Side-chain recognition between a minibinder and a Mog1p/PsbP-like protein

The target was a Mog1p/PsbP-like protein from Cryptosporidium.

Target sequence: MEFKQVVLYGGAILLHIPKDFDDISKIRDVPDNQEVFVDNNSECSIIIELLDETNNNDNHPAEYYFNDISKCNGSEITEILVSDPLVNMSDNFSFSKCFGTQLLEKKYNGIQEKEELELHVLVIRILSKKTDIVISFNNPRKMNQVGEKTGYCRTKIEETLNKMLETLEIVDYNLFI

Starting binder sequence: NNLDPDNIYYNILQFPRMLSLISDAHKESKDDEEFRRRLAEIMEEFGVPPSRFEAIFEFVKSR

Predicted starting complex, target first:
């Protein structure tokens, strides 16, 4: 998978994302604390959010955000497959991962359909600023006409999240209050 | 509510599907006149304001 560098939040954050994911801010309003990219080759998306660090004693913040997203999506059936605890990267950064599935009901052209979403969450915790960078890879899983599930395999998604984690660079810490 | 148009996570899952349908319409259309008509229809189905038409048209054509 080929990667490109993107600038986020006015240039305050840099990271690499897959080359064929494009910024949708020109065609849809996006909240100021979010950056949203949509794949040219699938219905996959990457959402990056800046959120205040949670105050609980939970060592699994990616699972916390996974469940919060499930509530926002109105998931009928939510299953967590992997939930990793926080791992220190440095004195100032830690990260956590969670992935699983959600069963969502979508309405299109007056018809309601159920769709399986495979969701991968990466949390990058900035200790000095008490802020979480929450990255979601949304991987809708549908059967195509050949009987194959659409989207990306888990290995490719893991490669993508690892690349994003490894290439993350905070240029301007004043982005965080 | 899952159908809240301001729910970014829900709308993001619908938005890539809309773009995929528009891309398919582009590939299937015989000319730009047909593509523009189909684009407008898809946008209406997803509740996207007509003011976004040209931006989405260029976005899809440039991909």
């Amino acid at each position: 998978m080929e990667f490109k560098q993107v600038v986020l939040y006015g240039g305050a954050i840099l990271l690499h994302i897959p080359k064929d994911f494009d910024d949708i801010s020109k065609i849809r309003d996006v909240p100021d604390n979010q950056e949203v990219f949509v794949d040219n080759n699938s219905e996959c998306s990457i959402i990056i959010e800046l959120l205040d660090e949670t105050n609980n004693n939970d060592n699994h913040p990616a699972e916390y955000y996974f469940n919060d997203i499930s509530k926002c999506n109105g998931s009928e059936i939510t299953e967590i497959l992997v939930s990793d605890p926080l791992v220190n990267m440095s004195d100032n950064f830690s990260f956590s991962k969670c992935f699983g599935t959600q069963l969502l009901e979508k309405k299109y052209n007056g018809i309601q359909e159920k769709e399986e979403l495979e969701l991968h969450v990466l949390v990058i915790r900035i200790l000095s600023k008490k802020t979480d960078i929450v990255i979601s890879f949304n991987n809708p899983r549908k059967m195509n006409q050949v009987g194959e599930k659409t989207g990306y395999c888990r290995t490719k998604i893991e490669e993508t999240l690892n690349k994003m984690l490894e290439t993350l660079e905070i240029v301007d810490y004043n982005l965080f209050i | 509510n899952n159908l809240d148009p301001d729910n970014i996570y829900y709308n993001i899952l619908q938005f890539p599907r809309m773009l995929s349908l528009i891309s398919d319409a582009h590939k299937e259309s015989k000319d730009d006149e047909e593509f523009r008509r189909r684009l407008a229809e898809i946008m209406e189905e997803f509740g996207v304001p007509p003011s976004r038409f040209e931006a989405i048209f260029e976005f899809v054509k440039s991909r």

Every structure and binding change described here was predicted by computation, and none was measured.

1. The binder mutant L21V + R63I was predicted to impair binding severely. In the starting design, L21 in helix 1 lay against target Y108, while the terminal R63 formed a salt bridge with target D22 and hydrogen bonds to N40 and the backbone of V38 and D39. Isoleucine has no polar side-chain groups for that network, and valine shortens the reach toward Y108. The mutant could not be placed reliably on the target, and either substitution may have contributed.

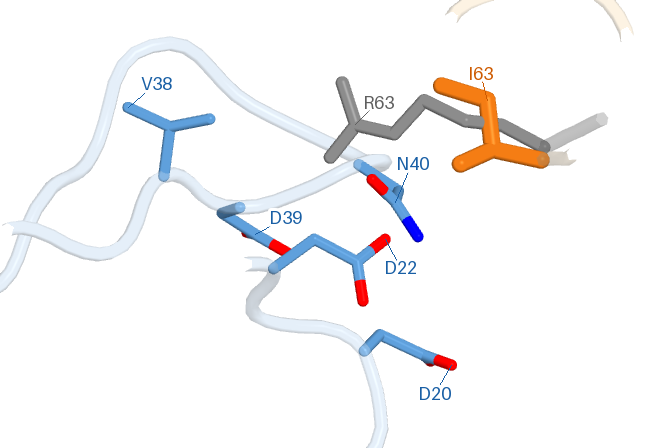
R63I near target D22, V38, D39 and N40, with the old side chain gray, the new one orange and target residues blue. Each close-up shows one of several predicted models, with close polar atoms joined by dashes; some don't hold up in repeat predictions, and the text doesn't count them.

2. F15H was computed to be strongly unfavorable. F15, in helix 1, had rested against target I24, I27 and R28. No dependable complex emerged with histidine, whose smaller, more polar ring was probably a poor partner for the two isoleucines.

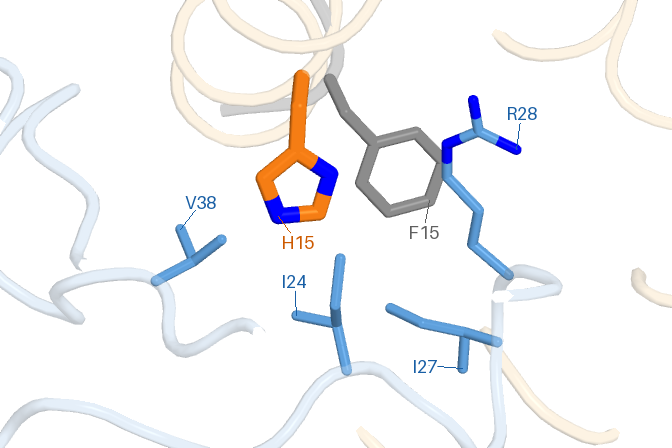
F15H overlaid on the earlier pose, beside target I24, I27, R28 and V38.

3. N2L + P5D + Q14L ranked about level with the running best. L2 gained a backbone hydrogen bond to target R28, and D5 made no lasting contact. In helix 1, L14 traded glutamine's hydrogen bond to the target K107 backbone for packing against K106. Gains and losses elsewhere may also have balanced, and the starting design was retained.

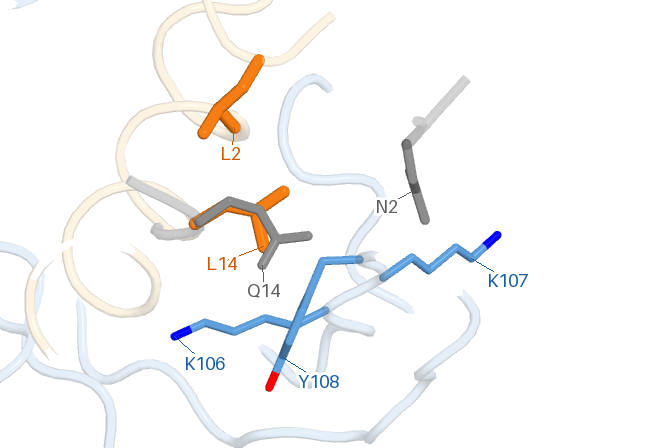
N2L and Q14L with target K106, K107 and Y108, the old binder overlaid on the new pose.

4. R63Y was expected to hurt binding greatly, and its placement on the target was uncertain. Tyrosine can donate a hydrogen bond, but it lacks the positive charge that paired with target D22 and the multiple donors suited to backbone carbonyls. This single substitution suggested that losing arginine could alone have accounted for the first mutant.

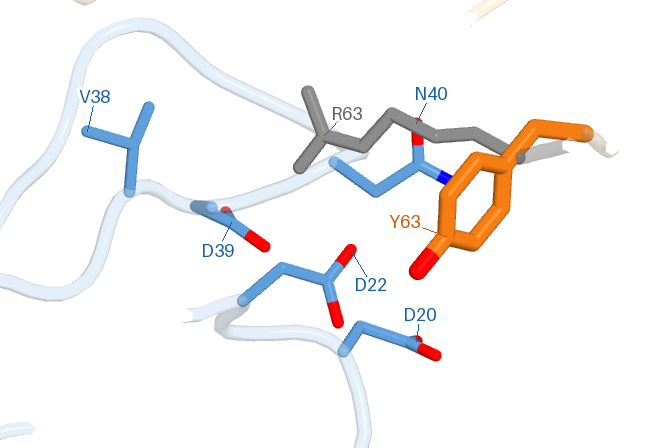
R63Y overlaid on the earlier pose, beside target D22, V38, D39 and N40.

5. N11Q + E45Q + A55V ranked lower than the running best. The longer Q11 reached target R28 with a hydrogen bond, and V55 in helix 3 packed against target I27. However, Q45 in helix 2 lost the glutamate's hydrogen bond to target Y108, and binder R52 slipped off I27. The contacts did not single out a cause.

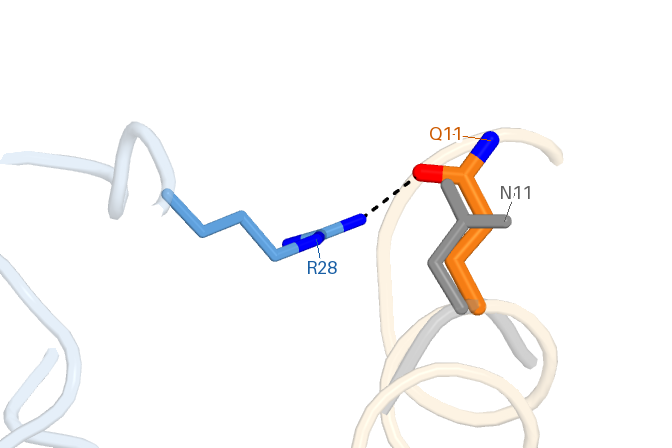
N11Q beside target R28.

6. For L13I + F15Y + F46V, the computed effect was very unfavorable, with no trustworthy pose. Binder L13 had touched target L104, F15 the patch around I24 and I27, and F46 the ring of Y108. Branching near the backbone, an added hydroxyl and a lost aromatic ring could each have disturbed a close nonpolar fit.

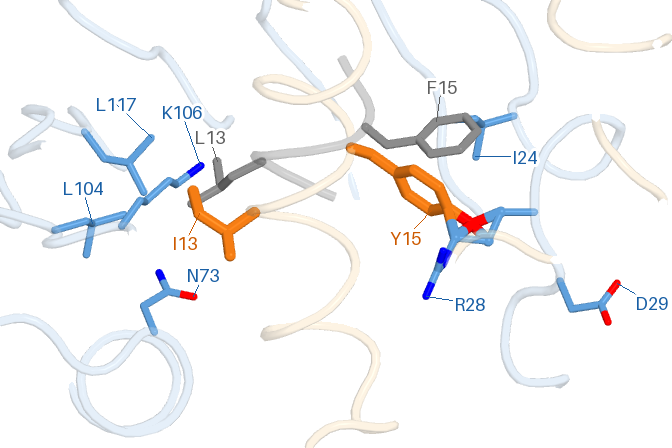
L13I and F15Y among target I24, R28, L104, K106 and L117.

7. Y9M + Q14H + I56S was predicted to be very harmful. Binder Y9 had hydrogen-bonded to target E49 and leaned on I69, Q14 had bonded to the K107 backbone, and I56 had covered I27. Methionine lacks the hydroxyl, and serine offers little nonpolar surface. Both were plausible causes, but the modelled complex was too uncertain to interpret.

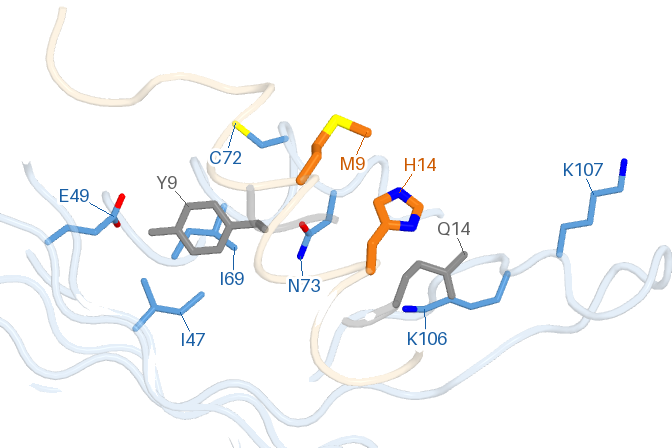
Y9M and Q14H near target E49, I69, K106 and K107.

8. L13A + A55G ranked far lower and yielded no convincing complex. Alanine removed most of the side chain that had met target L104. A55 had only grazed target K26 and I27, though glycine there might have loosened helix 3. The two effects could not be separated.

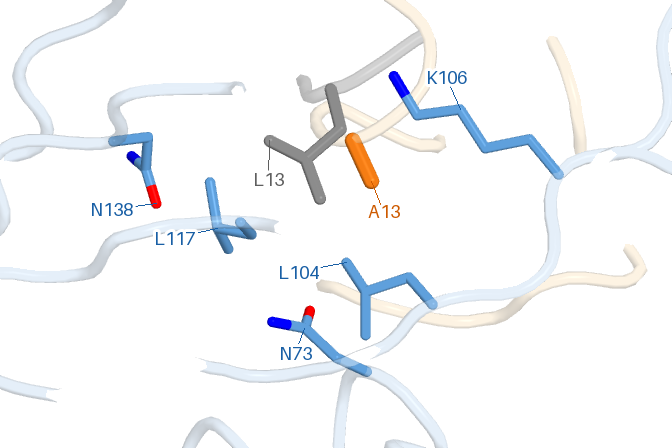
L13A overlaid on the earlier pose, near target L104, K106, L117 and N138.

9. Y9L was predicted to impair binding sharply, leaving the pose unresolved. Leucine kept nonpolar bulk suitable for target I69 but could not hydrogen-bond to E49. Together with the earlier methionine mutant, this suggested that the site needed tyrosine's hydroxyl, its flat ring or both.

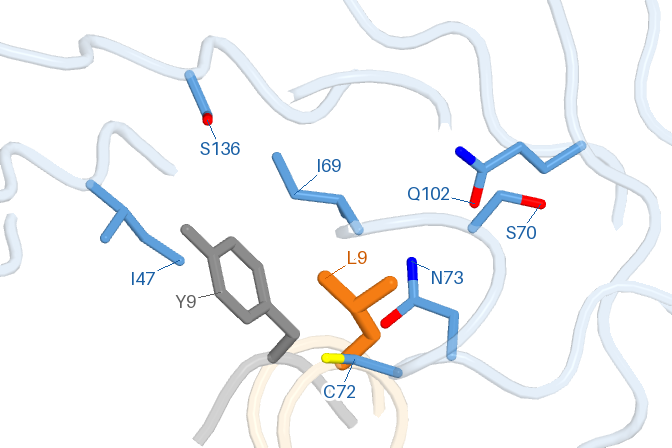
Y9L overlaid on the earlier pose, near target I47, I69, C72 and N73.

10. E45L + R52M + F59M was computed to be highly unfavorable. The substitutions removed the groups behind E45's hydrogen bond to target Y108, R52's salt bridge with D29 and F59's aromatic contact with D22 and I27. No reliable pose showed whether the flexible methionines could replace any of that packing.

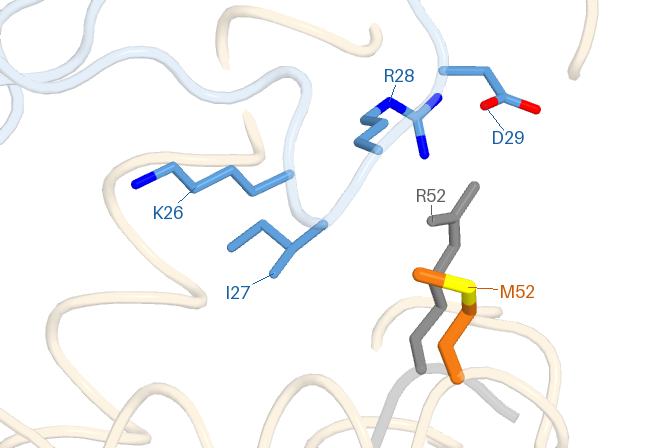
R52M beside target K26, I27, R28 and D29.

11. I12L + L19P + E45D was expected to hurt considerably. Binder I12 had contacted target I47, L19 had contacted I27 and V38, and E45 had bonded to Y108. Proline, which cannot donate a backbone hydrogen bond, may have distorted helix 1. The binder had no well-defined placement, so the roles of the two milder substitutions remained open.

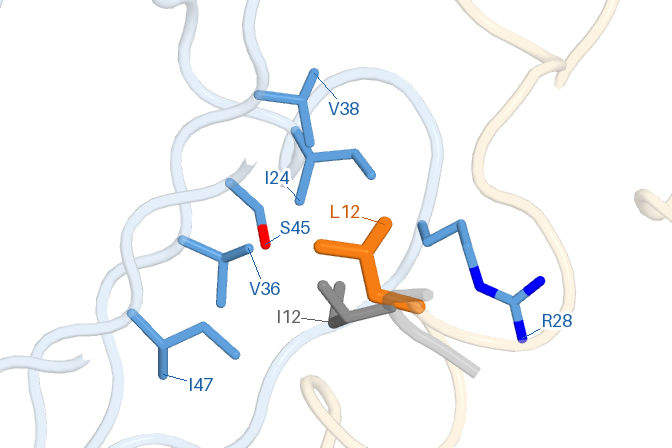
I12L among target I24, R28, V36, V38 and I47.

12. S20L + L21I was predicted to improve binding and became the running best. S20 in helix 1 had scarcely reached target E43, whereas L20 packed against S42 in the same loop. I21 made no steady contact in place of leucine's with target Y108. The added reach at position 20 was the likelier benefit, although it was not tested alone.

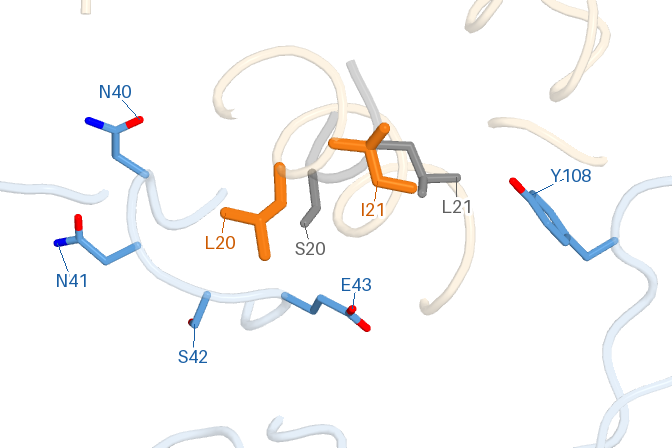
S20L and L21I with target S42, E43 and Y108.

13. L3R + Q14R + R17L was predicted to be harmful relative to the new running best. R3, in the N-terminal loop, exchanged packing on target I47 for salt bridges with E49 and D68 and contacts with I69 and C72. R14 lost glutamine's contacts with target K107 and Y108, and L17 gave up salt bridges with E43, E113 and E115. The losses along helix 1 apparently outweighed the new charge pairs.

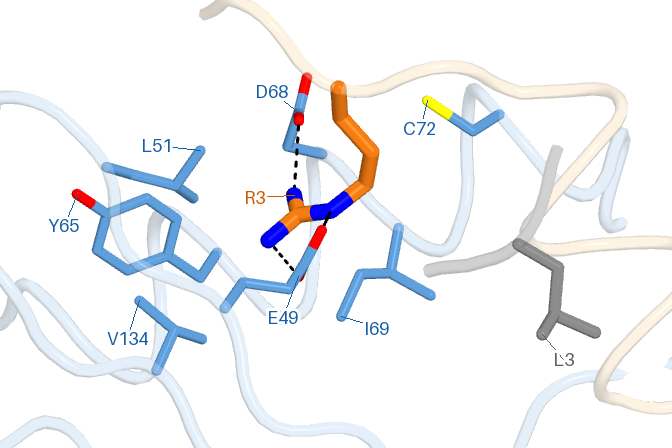
L3R near target E49, D68, I69 and C72, the old binder overlaid on the new pose.

14. Q14Y + F15P + E45Q ranked much lower. Y14 preserved the hydrogen bond to the target K107 backbone, and position 45 remained marginal. P15, however, only brushed target I24 and R28, abandoning I27, and the binder shifted. Losing the phenyl ring while putting proline into a helix was the most plausible cause, consistent with F15H.

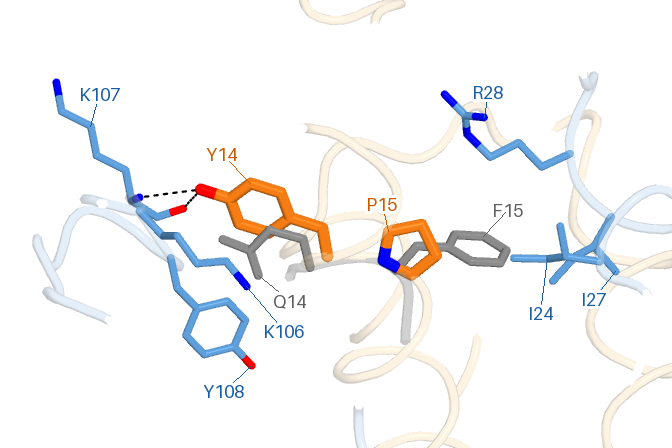
F15P and Q14Y with target I24, I27, R28, K106 and K107.

15. N1I + N2Y + N11Y was expected to hurt binding badly. I1 found target L51 and Y11 lay against R28, while Y2 had no stable partner. Elsewhere, binder L19 left target V38, and R52 lost its packing on I27 and R28. The bulkier residues may have gained peripheral contacts at the expense of central ones.

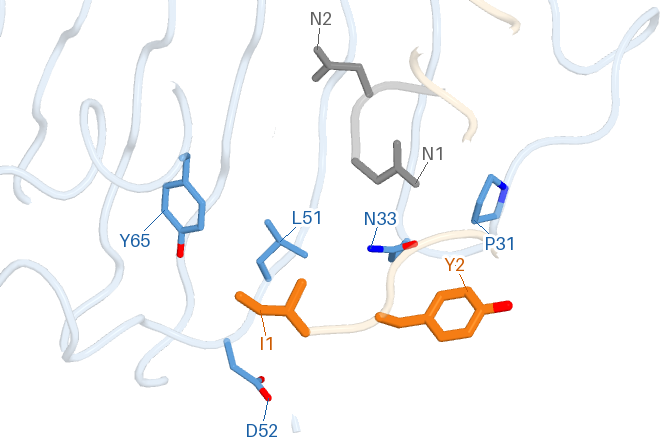
N2Y and N1I near target P31, N33 and L51, the old binder overlaid on the new pose.

16. P16A was computed to be favorable and was carried forward. Alanine touched the same target residues as proline, V38 and E43, but the pose shifted. Binder Y9 gained a hydrogen bond to target E49 and packing on I47, and I8 reached R28, while L13 left L104 and P140. Restoring a backbone amide hydrogen probably let helix 1 settle into a better fit.

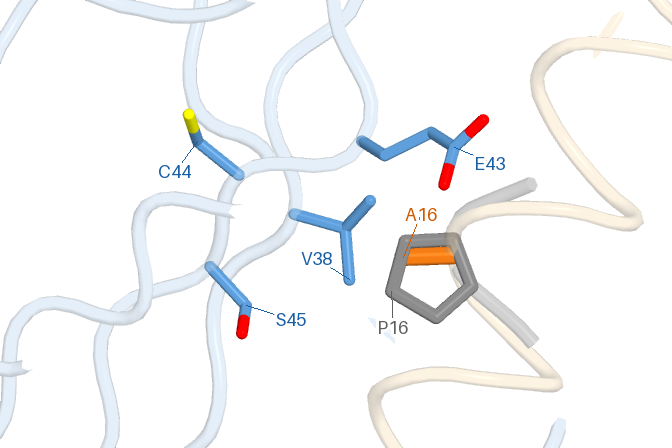
P16A beside target V38, E43, C44 and S45.

17. N2L + P5D + L20H ranked higher and replaced the running best. D5 formed a salt bridge with target R28 and touched P31. L2 left target L51, and the backbones of L2 and L3 hydrogen-bonded to R28. H20 spanned target S42 and E43, where leucine had packed on S42 alone. N2L and P5D had brought no net gain in the third mutant, so the benefit may have depended on H20 or on other differences between the designs.

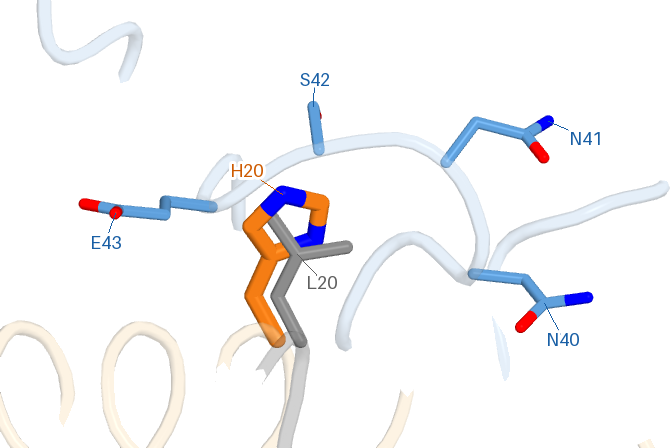
L20H beside target N40, N41, S42 and E43.

18. D5G + H20Y + A55G was predicted to be harmless but no improvement, and was not kept. G5 lost the salt bridge with target R28, while Y20 extended the loop contact to target N41, perhaps in compensation. G55 stayed at the fringe of target I27. Its tolerance here pointed to L13A as the likelier problem in the eighth mutant.

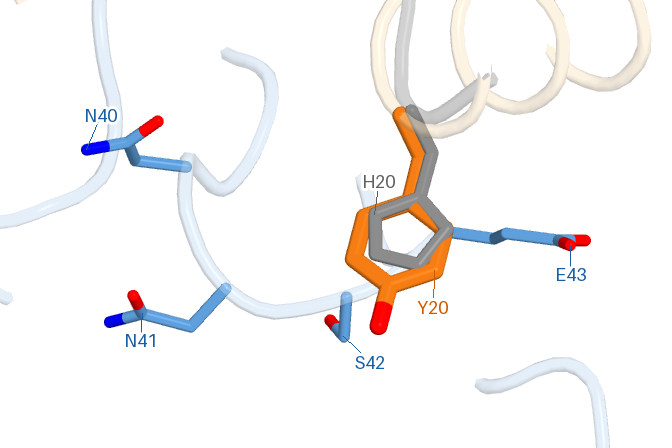
H20Y beside target N40, N41, S42 and E43.

19. L2M ranked essentially level with the running best, and leucine was retained. Both residues hydrogen-bonded to target R28 through the backbone, which probably explained why the side chain mattered little.

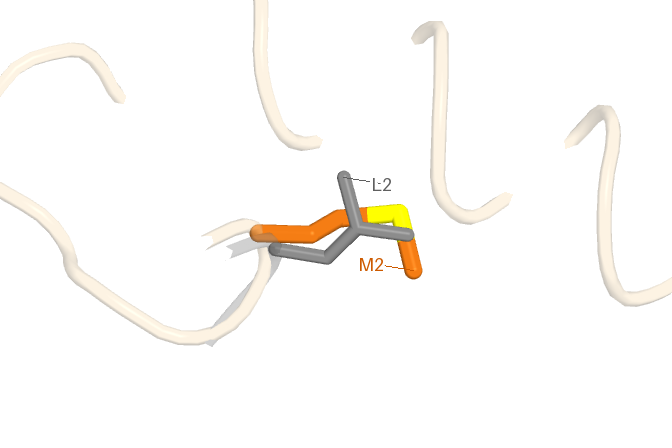
L2M, with no target residue close enough to be drawn.

The best design overall was the seventeenth mutant, which carried N2L + P5D + P16A + S20H + L21I relative to the start and was predicted to bind far better, with a confidently modelled interface.

Final binder sequence: NLLDDDNIYYNILQFARMLHIISDAHKESKDDEEFRRRLAEIMEEFGVPPSRFEAIFEFVKSR

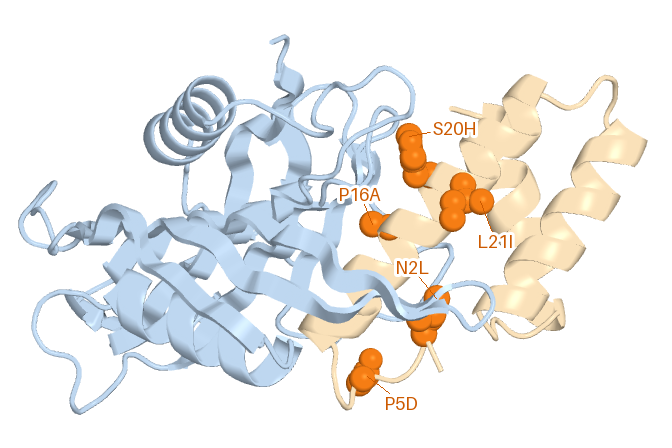
The final complex, with the target pale blue, the binder pale orange and side chains that differ from the start as orange spheres.

The predictions favored a nonpolar core built around target I24, I27 and V38. Binder F15 was its best-supported member, joined by L19, I56 and F59, with I12 nearby on target V36 and I47. Helix 1 fared better with alanine than proline at position 16. It also appeared to need tyrosine at 9, bonding to target E49, and probably leucine at 13, which finally lay against target L117 and N138.

Around that core, the predictions favored complementary charges: binder R63 at target D22 and, less directly tested, R52 at D29 and D5 at R28. Position 20 accepted leucine, histidine or tyrosine against the target's S42 loop, and position 2 accepted either leucine or methionine. They disfavored a more polar ring at 15, an aliphatic residue at 9, loss of arginine at 63, prolines within helix 1, and new peripheral contacts that came at the cost of existing packing.